Redesigning an Antibody Fv Against a Bacterial DUF385 Protein

The target is a bacterial protein containing a DUF385 domain. The binding site spans several strands and a neighboring stretch of helix and loop, and mixes charged with nonpolar side chains.

Target sequence: MVLDIKSPSSFITKVSTISRKSNELRTVKLRVVYKDGFFYLTRRNKDSSWYKNLLKNQYAEIEINNNLLKGEASEMLDEKEKLEISKIKFADERSYEQRFGFRLGIREKIK

Starting Fv: VH: QVQLVQSGAEVKKPGASVKVSCETSGYTFTKLIISWVRQAPGHGLEWMGWINPRNGNTNYAQKLQGRVTMTTDTSTSTAYMELRSLRSDDTAVYYCARTSRNDHHFAYWGQGTLVTVSS VL: DIQMTQSPSSVSASVGDRVTITCRASQGISYSVAWFQHKPGKAPKLLIYAADSLESGVPSRFSGSGSGTDFTLTISSLQPEDFATYYCQQEGDHRYTFGQGTRLEIK

Here is the predicted structure of the unmutated complex.
Amino acid sequence: MVLDIKSPSSFITKVSTISRKSNELRTVKLRVVYKDGFFYLTRRNKDSSWYKNLLKNQYAEIEINNNLLKGEASEMLDEKEKLEISKIKFADERSYEQRFGFRLGIREKIK
Amino acid sequence: QVQLVQSGAEVKKPGASVKVSCETSGYTFTKLIISWVRQAPGHGLEWMGWINPRNGNTNYAQKLQGRVTMTTDTSTSTAYMELRSLRSDDTAVYYCARTSRNDHHFAYWGQGTLVTVSS
Amino acid sequence: DIQMTQSPSSVSASVGDRVTITCRASQGISYSVAWFQHKPGKAPKLLIYAADSLESGVPSRFSGSGSGTDFTLTISSLQPEDFATYYCQQEGDHRYTFGQGTRLEIK
Repeated sequence: MVLDIKSPSSFITKVSTISRKSNELRTVKLRVVYKDGFFYLTRRNKDSSWYKNLLKNQYAEIEINNNLLKGEASEMLDEKEKLEISKIKFADERSYEQRFGFRLGIREKIK
Repeated sequence: QVQLVQSGAEVKKPGASVKVSCETSGYTFTKLIISWVRQAPGHGLEWMGWINPRNGNTNYAQKLQGRVTMTTDTSTSTAYMELRSLRSDDTAVYYCARTSRNDHHFAYWGQGTLVTVSS
Repeated sequence: DIQMTQSPSSVSASVGDRVTITCRASQGISYSVAWFQHKPGKAPKLLIYAADSLESGVPSRFSGSGSGTDFTLTISSLQPEDFATYYCQQEGDHRYTFGQGTRLEIK
């Protein structure tokens, strides 16, 4: 899939995960990173509902320029990768933080 | 309480330089970027660039690249913006602004500094 | 740099009116938009961030909407203190370009 998005870039958009409690989609606004065909969803800790949802079910949806895309998230385990993503996501001191997160690979456009 | 206090008004001739200061208080200076924004009379707000006080990294608006330099002094928690080779259309009010840690861009502003460029 | 184009350049309105101001980005920026109010002699004031999130202390008559390239600021019932110039700003890519502004004037 070809996306009209600068690589790398960072922006705020809507991400939907499957609630581990209700099994329904739950939507949040996140600042995400796009790099080389992947979206990255990061957070300071693993305590948020969307993080826990992705640990249980790796399905995610992301809204890009009025398109709805779906894909599969995999948890980032490489600390160097976490730091690289933070340097794209933030310009301030947070750019030095190795944050927890997922790499989202896009499967198809839902529309 | 977060405060950004800027230096006083300046009058300059074309070709000169101006350096505006922005002294911060009420937070840890090195943790957040400082942006500079200007407004010429009869015109809108124009983002000029930012500086990261922790490492000195800068990012300048394309149209000002080569004429602007942003610096900091961590010992006084002060940011500086220097604009060189001044022209009459650089007459403007210059603001410093800081982002919030909550991604609230430009939630805190200085009071503004008028720079007048005239012969 | 991403350009932000505001419309209209000015609006003449009365207290109690509903006012909408639009902003278009030169490329898709998803929800990465902020809105500011600016009055002469004062620093700009942040109203809306992330396209539709209300800044703390801002009256609920202000709202934002839109995504992608087209964004709107709405004032649901105009008050005397709302006469000012309004700016959109893109907040993606750590480069913060402003729209050219919309002046809101008393009719």

All structures and binding changes here are computed predictions, not experimental observations. Numbering runs sequentially along each chain. Residues marked VH or VL belong to the antibody, and unmarked residues to the target. Each mutant is built on, and compared with, the best design so far.

The first mutant is VL Gly28Ala/Asp52Ser/Gly92Glu. The glycines only graze the target, while VL Asp52 forms a salt bridge with Lys29. Swap in these replacements and the Fv becomes a weaker predicted binder. VL Glu92 packs against Phe11, but VL Ser52 offers Lys29 only a hydrogen bond. The lost charge pairing may outweigh the added packing.

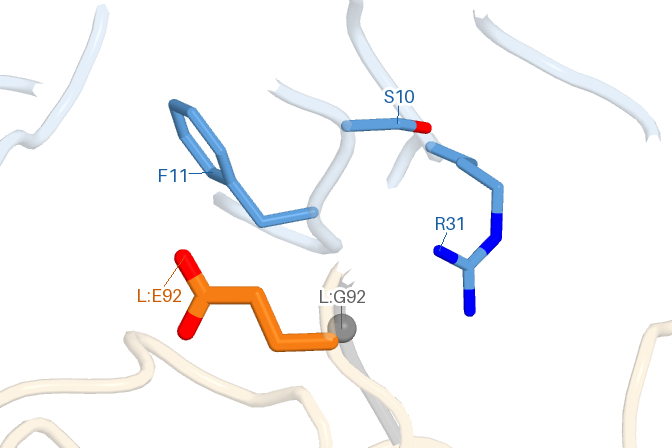
VL Gly92Glu near Ser10, Phe11 and Arg31, with the old side chain gray, the new one orange and target residues blue. These views use one predicted model apiece and draw its polar contacts as dashes; a bond that most other predictions lack is treated as absent in the text.

Next comes VH Ile33Leu/Thr99Gln/Arg101Pro. VH Ile33 rests on Ala91 and Asp92, VH Thr99 has no steady contact, and VH Arg101 hydrogen-bonds through its backbone to Arg94 while lying near the like-charged Arg44. Predicted binding improves, and all three replacements are carried forward. Leucine preserves the packing, glutamine makes no steady contact, and proline keeps the backbone bond. Relief of charge repulsion may help, though the credit cannot be divided.

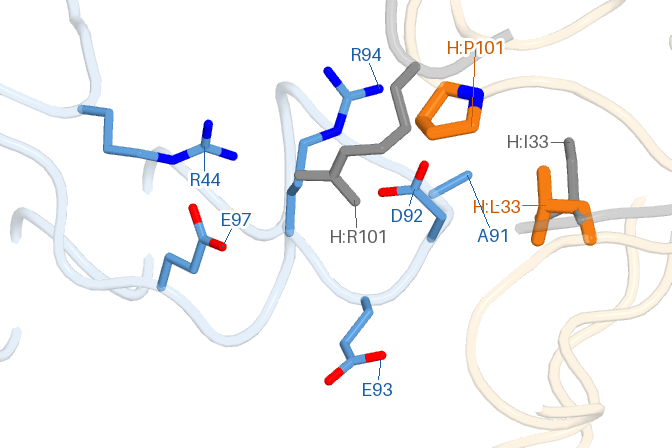
VH Ile33Leu and Arg101Pro with Arg44, Ala91, Asp92 and Arg94.

In VH Leu33Pro with VL Ser30Gly, the leucine being replaced packs on Ala91 and Asp92, and the serine hydrogen-bonds to Asn65 through both backbone and side chain. The model has this mutant binding far worse. Proline retains the packing, but glycine loses Asn65, and VL Ala50 no longer packs on Ile12 and Lys29. A more flexible CDR-L1 may seat the light chain poorly, and proline may strain the VH backbone.

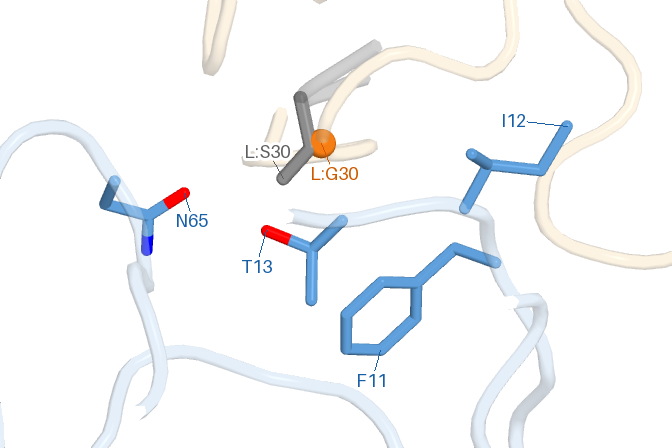
VL Ser30Gly beside Phe11, Ile12, Thr13 and Asn65.

VH Asn52Leu replaces a CDR-H2 side chain that hydrogen-bonds to the backbone of Ala91. With this change, the Fv is predicted to grip the target less well. Leucine packs against Asp92 but cannot make the hydrogen bond, which suggests that this spot needs a polar partner more than nonpolar bulk.

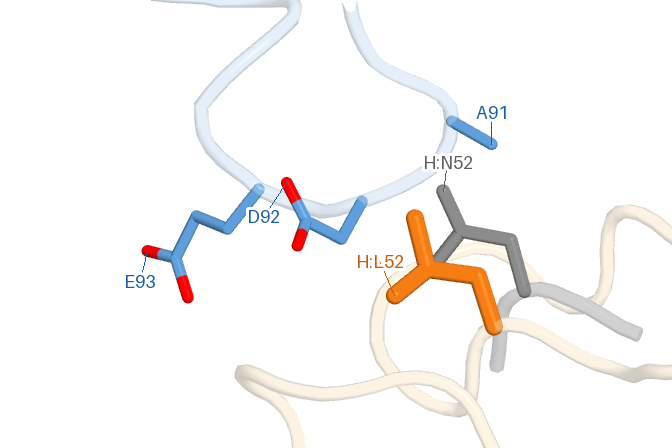
VH Asn52Leu near Ala91, Asp92 and Glu93.

VH Pro101Arg with VL Asp93Asn restores the original arginine, in place of a proline whose backbone bonds to Arg94, and alters an aspartate that now only brushes Ser10. For this mutant, predicted binding improves, and both replacements stay. VL Asn93 packs on Ser9 and bonds to the Ser10 backbone through its own backbone and side chain. The arginine again lies near Arg44, so that repulsion is evidently tolerable, and the closer pairing with the target's strand is a plausible source of the gain.

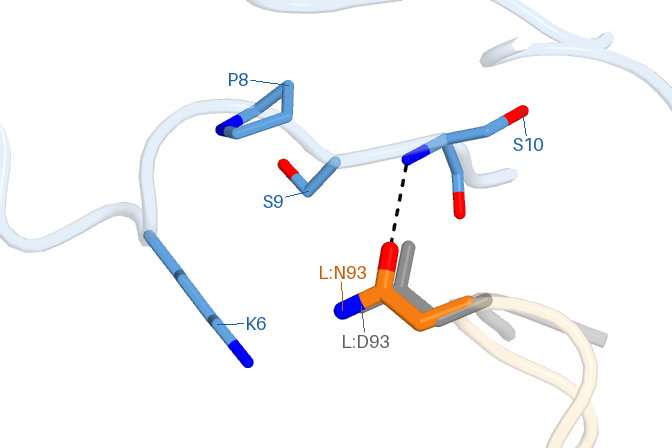
VL Asp93Asn alongside Lys6, Pro8, Ser9 and Ser10.

VL Ser30Gly/His94Asn changes the serine that holds Asn65 and a histidine that bonds to the backbone of Ile88 and Lys89 while packing on Phe90 and Ala91. The result is a weaker predicted binder. Asparagine keeps those hydrogen bonds but leaves Phe90. Glycine again gives up Asn65, and VL Ala50 again loses its packing. Either replacement could be responsible.

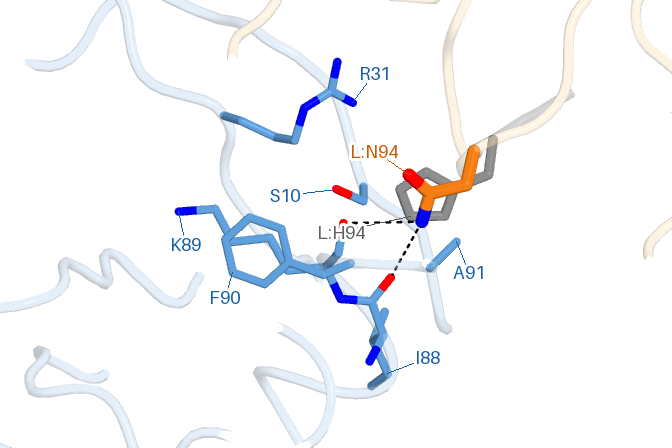
VL His94Asn with Ile88, Lys89, Phe90 and Ala91.

VL Ala50Ile/Asp52Ile/Gly92Pro alters an alanine lying against Ile12 and Lys29, the aspartate paired with Lys29, and a glycine that skims Ser10. Computed binding is far worse than that of the best design so far. VL Ile50 still packs, but Lys29 loses its salt bridge and its hydrogen bonds to the VL 50 backbone and VL Ser53. Surrounding a lysine's charge with hydrocarbon is probably costly, despite a new salt bridge from VL Glu91 to Arg31.

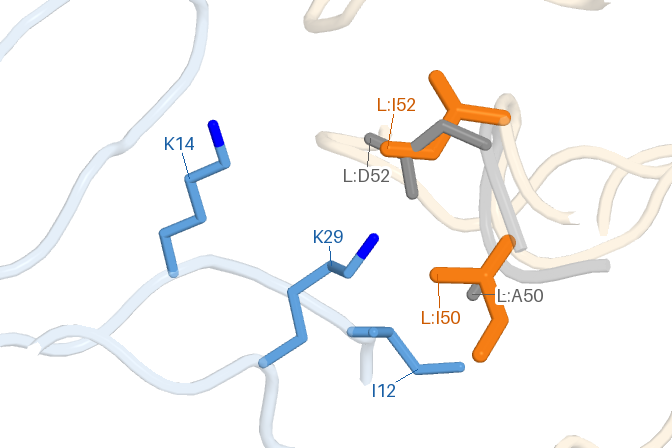
VL Ala50Ile and Asp52Ile near Ile12, Lys14 and Lys29.

In VH Leu32Phe/Arg101Gln, the original leucine hardly reaches Asp92, and the arginine bonds through its backbone to Arg94, close to Arg44. These replacements lower the predicted affinity. Phenylalanine packs on Arg94 and glutamine removes the repulsion, but VH Asp103 leaves Ile12 and VL Ser30 loses its backbone bond to Asn65. The local contacts do not explain the decline.

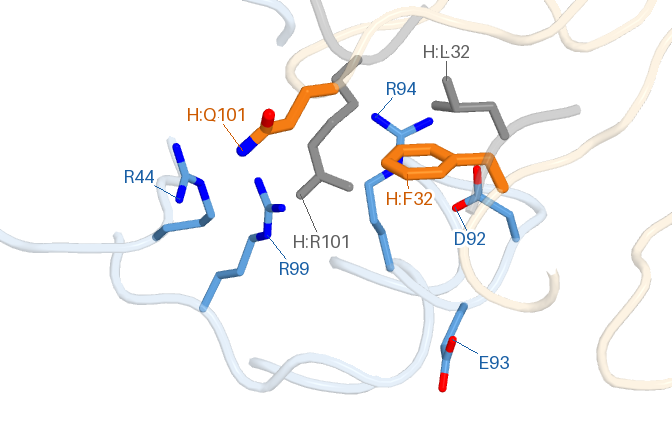
VH Leu32Phe and Arg101Gln with Arg44, Asp92, Glu93 and Arg94.

VL Ser30Arg/Tyr31Ser/Asn93Leu changes the residues holding Asn65 and Ser10, together with a tyrosine that pairs backbones with Ile12, lies across Ile12, Thr13 and Lys14, and hydrogen-bonds to Glu63. This mutant is predicted to grip far worse. The model cannot place it reliably, so its contacts are unknown. Removing the broad aromatic surface and nearby polar groups together may leave too little to position VL.

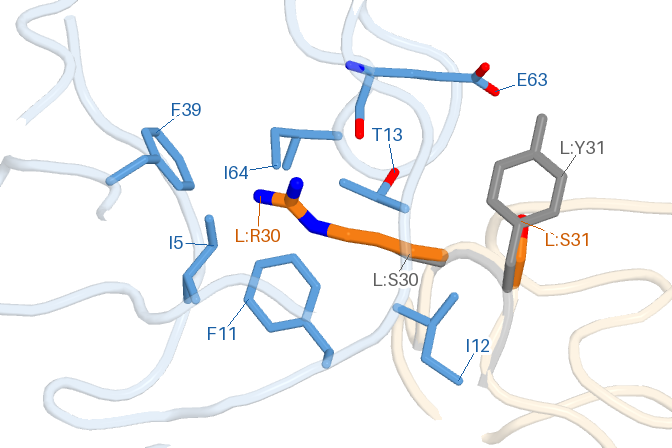
VL Ser30Arg and Tyr31Ser, laid onto the earlier design's pose, near Phe11, Ile12, Thr13 and Glu63.

VH Leu33Pro/His105Phe with VL Ser30Gly revisits the packing on Ala91 and Asp92 and the bonds to Asn65, and changes a histidine at the fringe of Arg31. Predicted binding deteriorates sharply. Proline packs as before, phenylalanine only brushes Ile12, and Asn65 is released. The phenylalanine apparently does not rescue the proline and glycine combination.

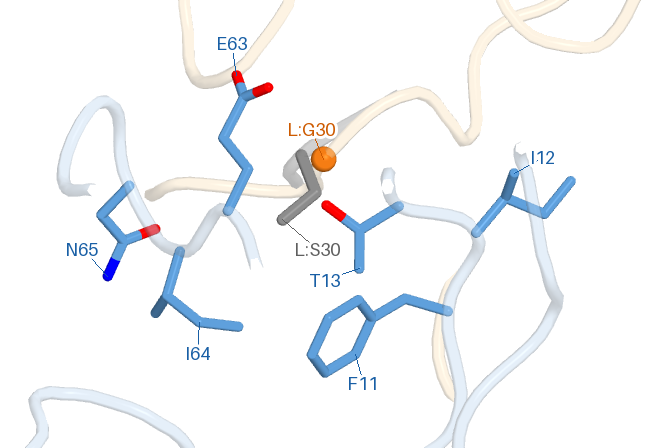
VL Ser30Gly with Phe11, Ile12, Glu63 and Asn65.

VL His94Asn is now made alone, replacing the histidine that contacts Ile88 through Ala91. It yields a stronger predicted binder and is carried forward. Asparagine keeps only a bond to the Ile88 backbone, but VH Lys31 gains backbone pairing with Glu93 and a salt bridge to Glu97, and VH Leu32 packs on Arg94. The smaller side chain may let VH settle more favorably. Since the same design with VL Ser30Gly added fares worse, the glycine accounts for that earlier loss.

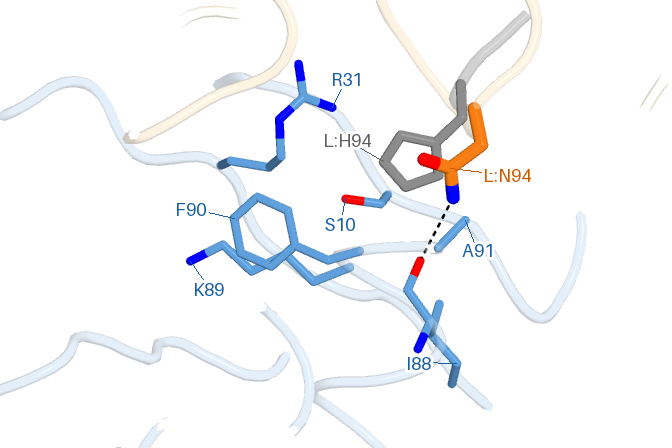
VL His94Asn near Ser10, Ile88, Lys89 and Phe90.

VH Arg101Ile/Asp103Asn removes opposite charges from CDR-H3, where the arginine now forms a salt bridge with Glu97 and the aspartate one with Arg31. Modelled binding is worse than that of the best design so far. Isoleucine keeps the backbone bond to Arg94, but asparagine scarcely reaches Arg31. These salt bridges disappear, along with that of VH Lys31, so lost charge complementarity is the likely reason.

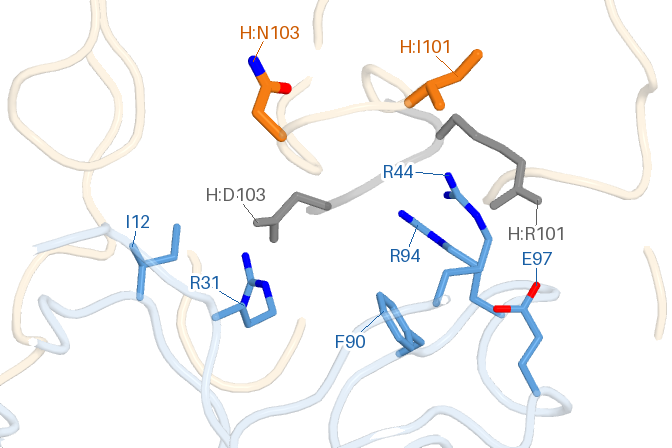
VH Arg101Ile and Asp103Asn among Arg31, Arg44, Arg94 and Glu97.

VL Ala50Gln enlarges the residue that packs on Ile12 and Lys29 and bonds to Lys29 through its backbone. The model has it binding far worse. Glutamine retains these contacts, yet VH Lys31 loses its bonds to Glu93 and Glu97, and VH Leu32 leaves Arg94. Extra bulk here may shift the whole Fv, an interpretation consistent with the poor showing of the mutant containing VL Ile50.

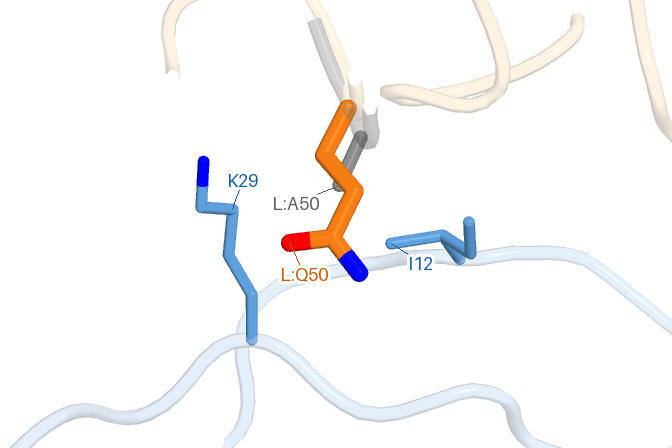
VL Ala50Gln against Ile12 and Lys29.

VH Arg101Tyr with VL Tyr31Phe/Ser32Asn changes the arginine paired with Glu97, the tyrosine bonded to Glu63, and a serine bonded to the Ile12 backbone. The predicted grip is much weaker. VH Tyr101 packs on Arg44 and Glu97 but trades the salt bridge for a hydrogen bond. VL Phe31 keeps its packing without the Glu63 bond, and VL Asn32 adds packing on Phe11 and Ile12, while VL Asn93 loses backbone pairing with Ser10. The added packing seems a poor exchange for these polar interactions.

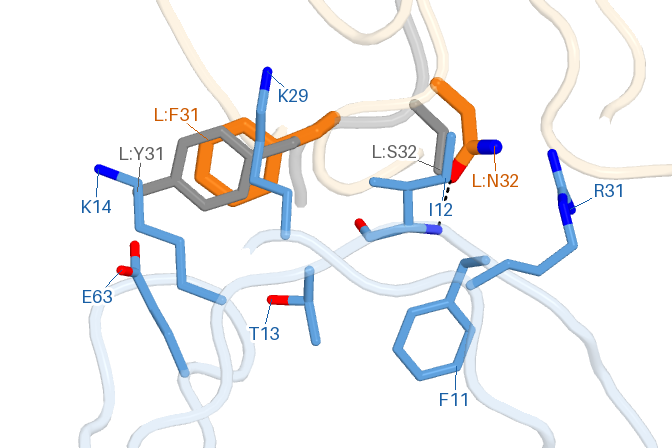
VL Tyr31Phe and Ser32Asn with Phe11, Ile12, Lys14 and Glu63.

VH Lys31Arg/Leu32Asn with VL Asn94Val alters the lysine engaging Glu93 and Glu97, the leucine resting on Arg94, and the asparagine bonded to Ile88. Predicted binding deteriorates greatly, and no dependable pose emerges. Valine lacks a hydrogen-bonding side chain and asparagine offers less nonpolar surface than leucine, but the cause cannot be assigned.

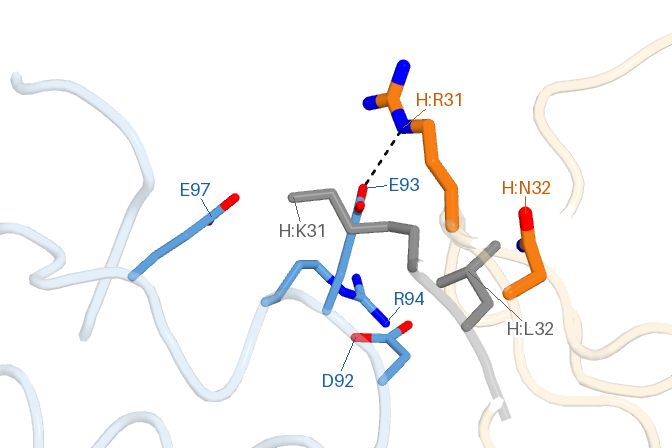
VH Lys31Arg and Leu32Asn near Asp92, Glu93, Arg94 and Glu97.

VH Asn102Asp with VL Ser53Asp/Asn93His changes residues that hydrogen-bond to Arg44, Lys29 and Ser10, respectively. Swap these in and the Fv becomes a stronger predicted binder, so all three are kept. Each aspartate turns a hydrogen bond into a salt bridge, while histidine preserves the Ser9 and Ser10 contacts and also packs on Ile88. Together these gains plausibly outweigh the lost links from VL Glu91 to Arg31 and VL Asn94 to Ile88.

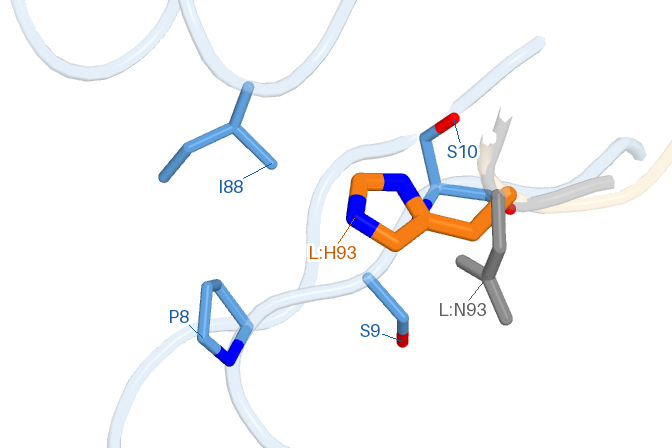
VL Asn93His with Pro8, Ser9, Ser10 and Ile88.

This mutant is the best design overall, with a confidently modelled interface and far better predicted binding than the starting Fv. It carries VH Ile33Leu/Thr99Gln/Asn102Asp and VL Ser53Asp/Asp93His/His94Asn.

Final Fv: VH: QVQLVQSGAEVKKPGASVKVSCETSGYTFTKLLISWVRQAPGHGLEWMGWINPRNGNTNYAQKLQGRVTMTTDTSTSTAYMELRSLRSDDTAVYYCARQSRDDHHFAYWGQGTLVTVSS VL: DIQMTQSPSSVSASVGDRVTITCRASQGISYSVAWFQHKPGKAPKLLIYAADDLESGVPSRFSGSGSGTDFTLTISSLQPEDFATYYCQQEGHNRYTFGQGTRLEIK

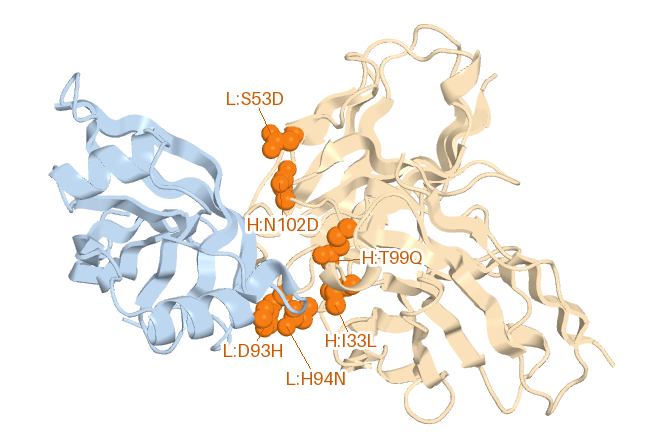
The final complex, with the target pale blue, the Fv pale orange and side chains that differ from the start as orange spheres.

The predictions favor a binder that answers this target's charges: aspartates at VL 52 and 53 for Lys29, at VH 102 for Arg44 and at VH 103 for Arg31, with VH Lys31 and VH Arg101 facing Glu97. They also favor hydrogen bonds to exposed target backbone, from VL Tyr31 and VL Ser32 to Ile12, from histidine or asparagine at VL 93 to Ser10, and from VH Asn52 to Ala91. VL Ser30 holds Asn65, VL Tyr31 supplies both a broad ring and a hydroxyl for Glu63, and leucines at VH 32 and 33 rest on the segment from Ala91 to Arg94.

Single replacements give the clearest guidance, favoring alanine over glutamine at VL 50, asparagine over leucine at VH 52, and asparagine over histidine at VL 94. The other preferences rest largely on combined changes and modelled contacts. The predictions argue against glycine at VL 30, bulk at VL 50, and trading salt bridges or hydrogen bonds for nonpolar packing, and, less certainly, against proline at VH 33.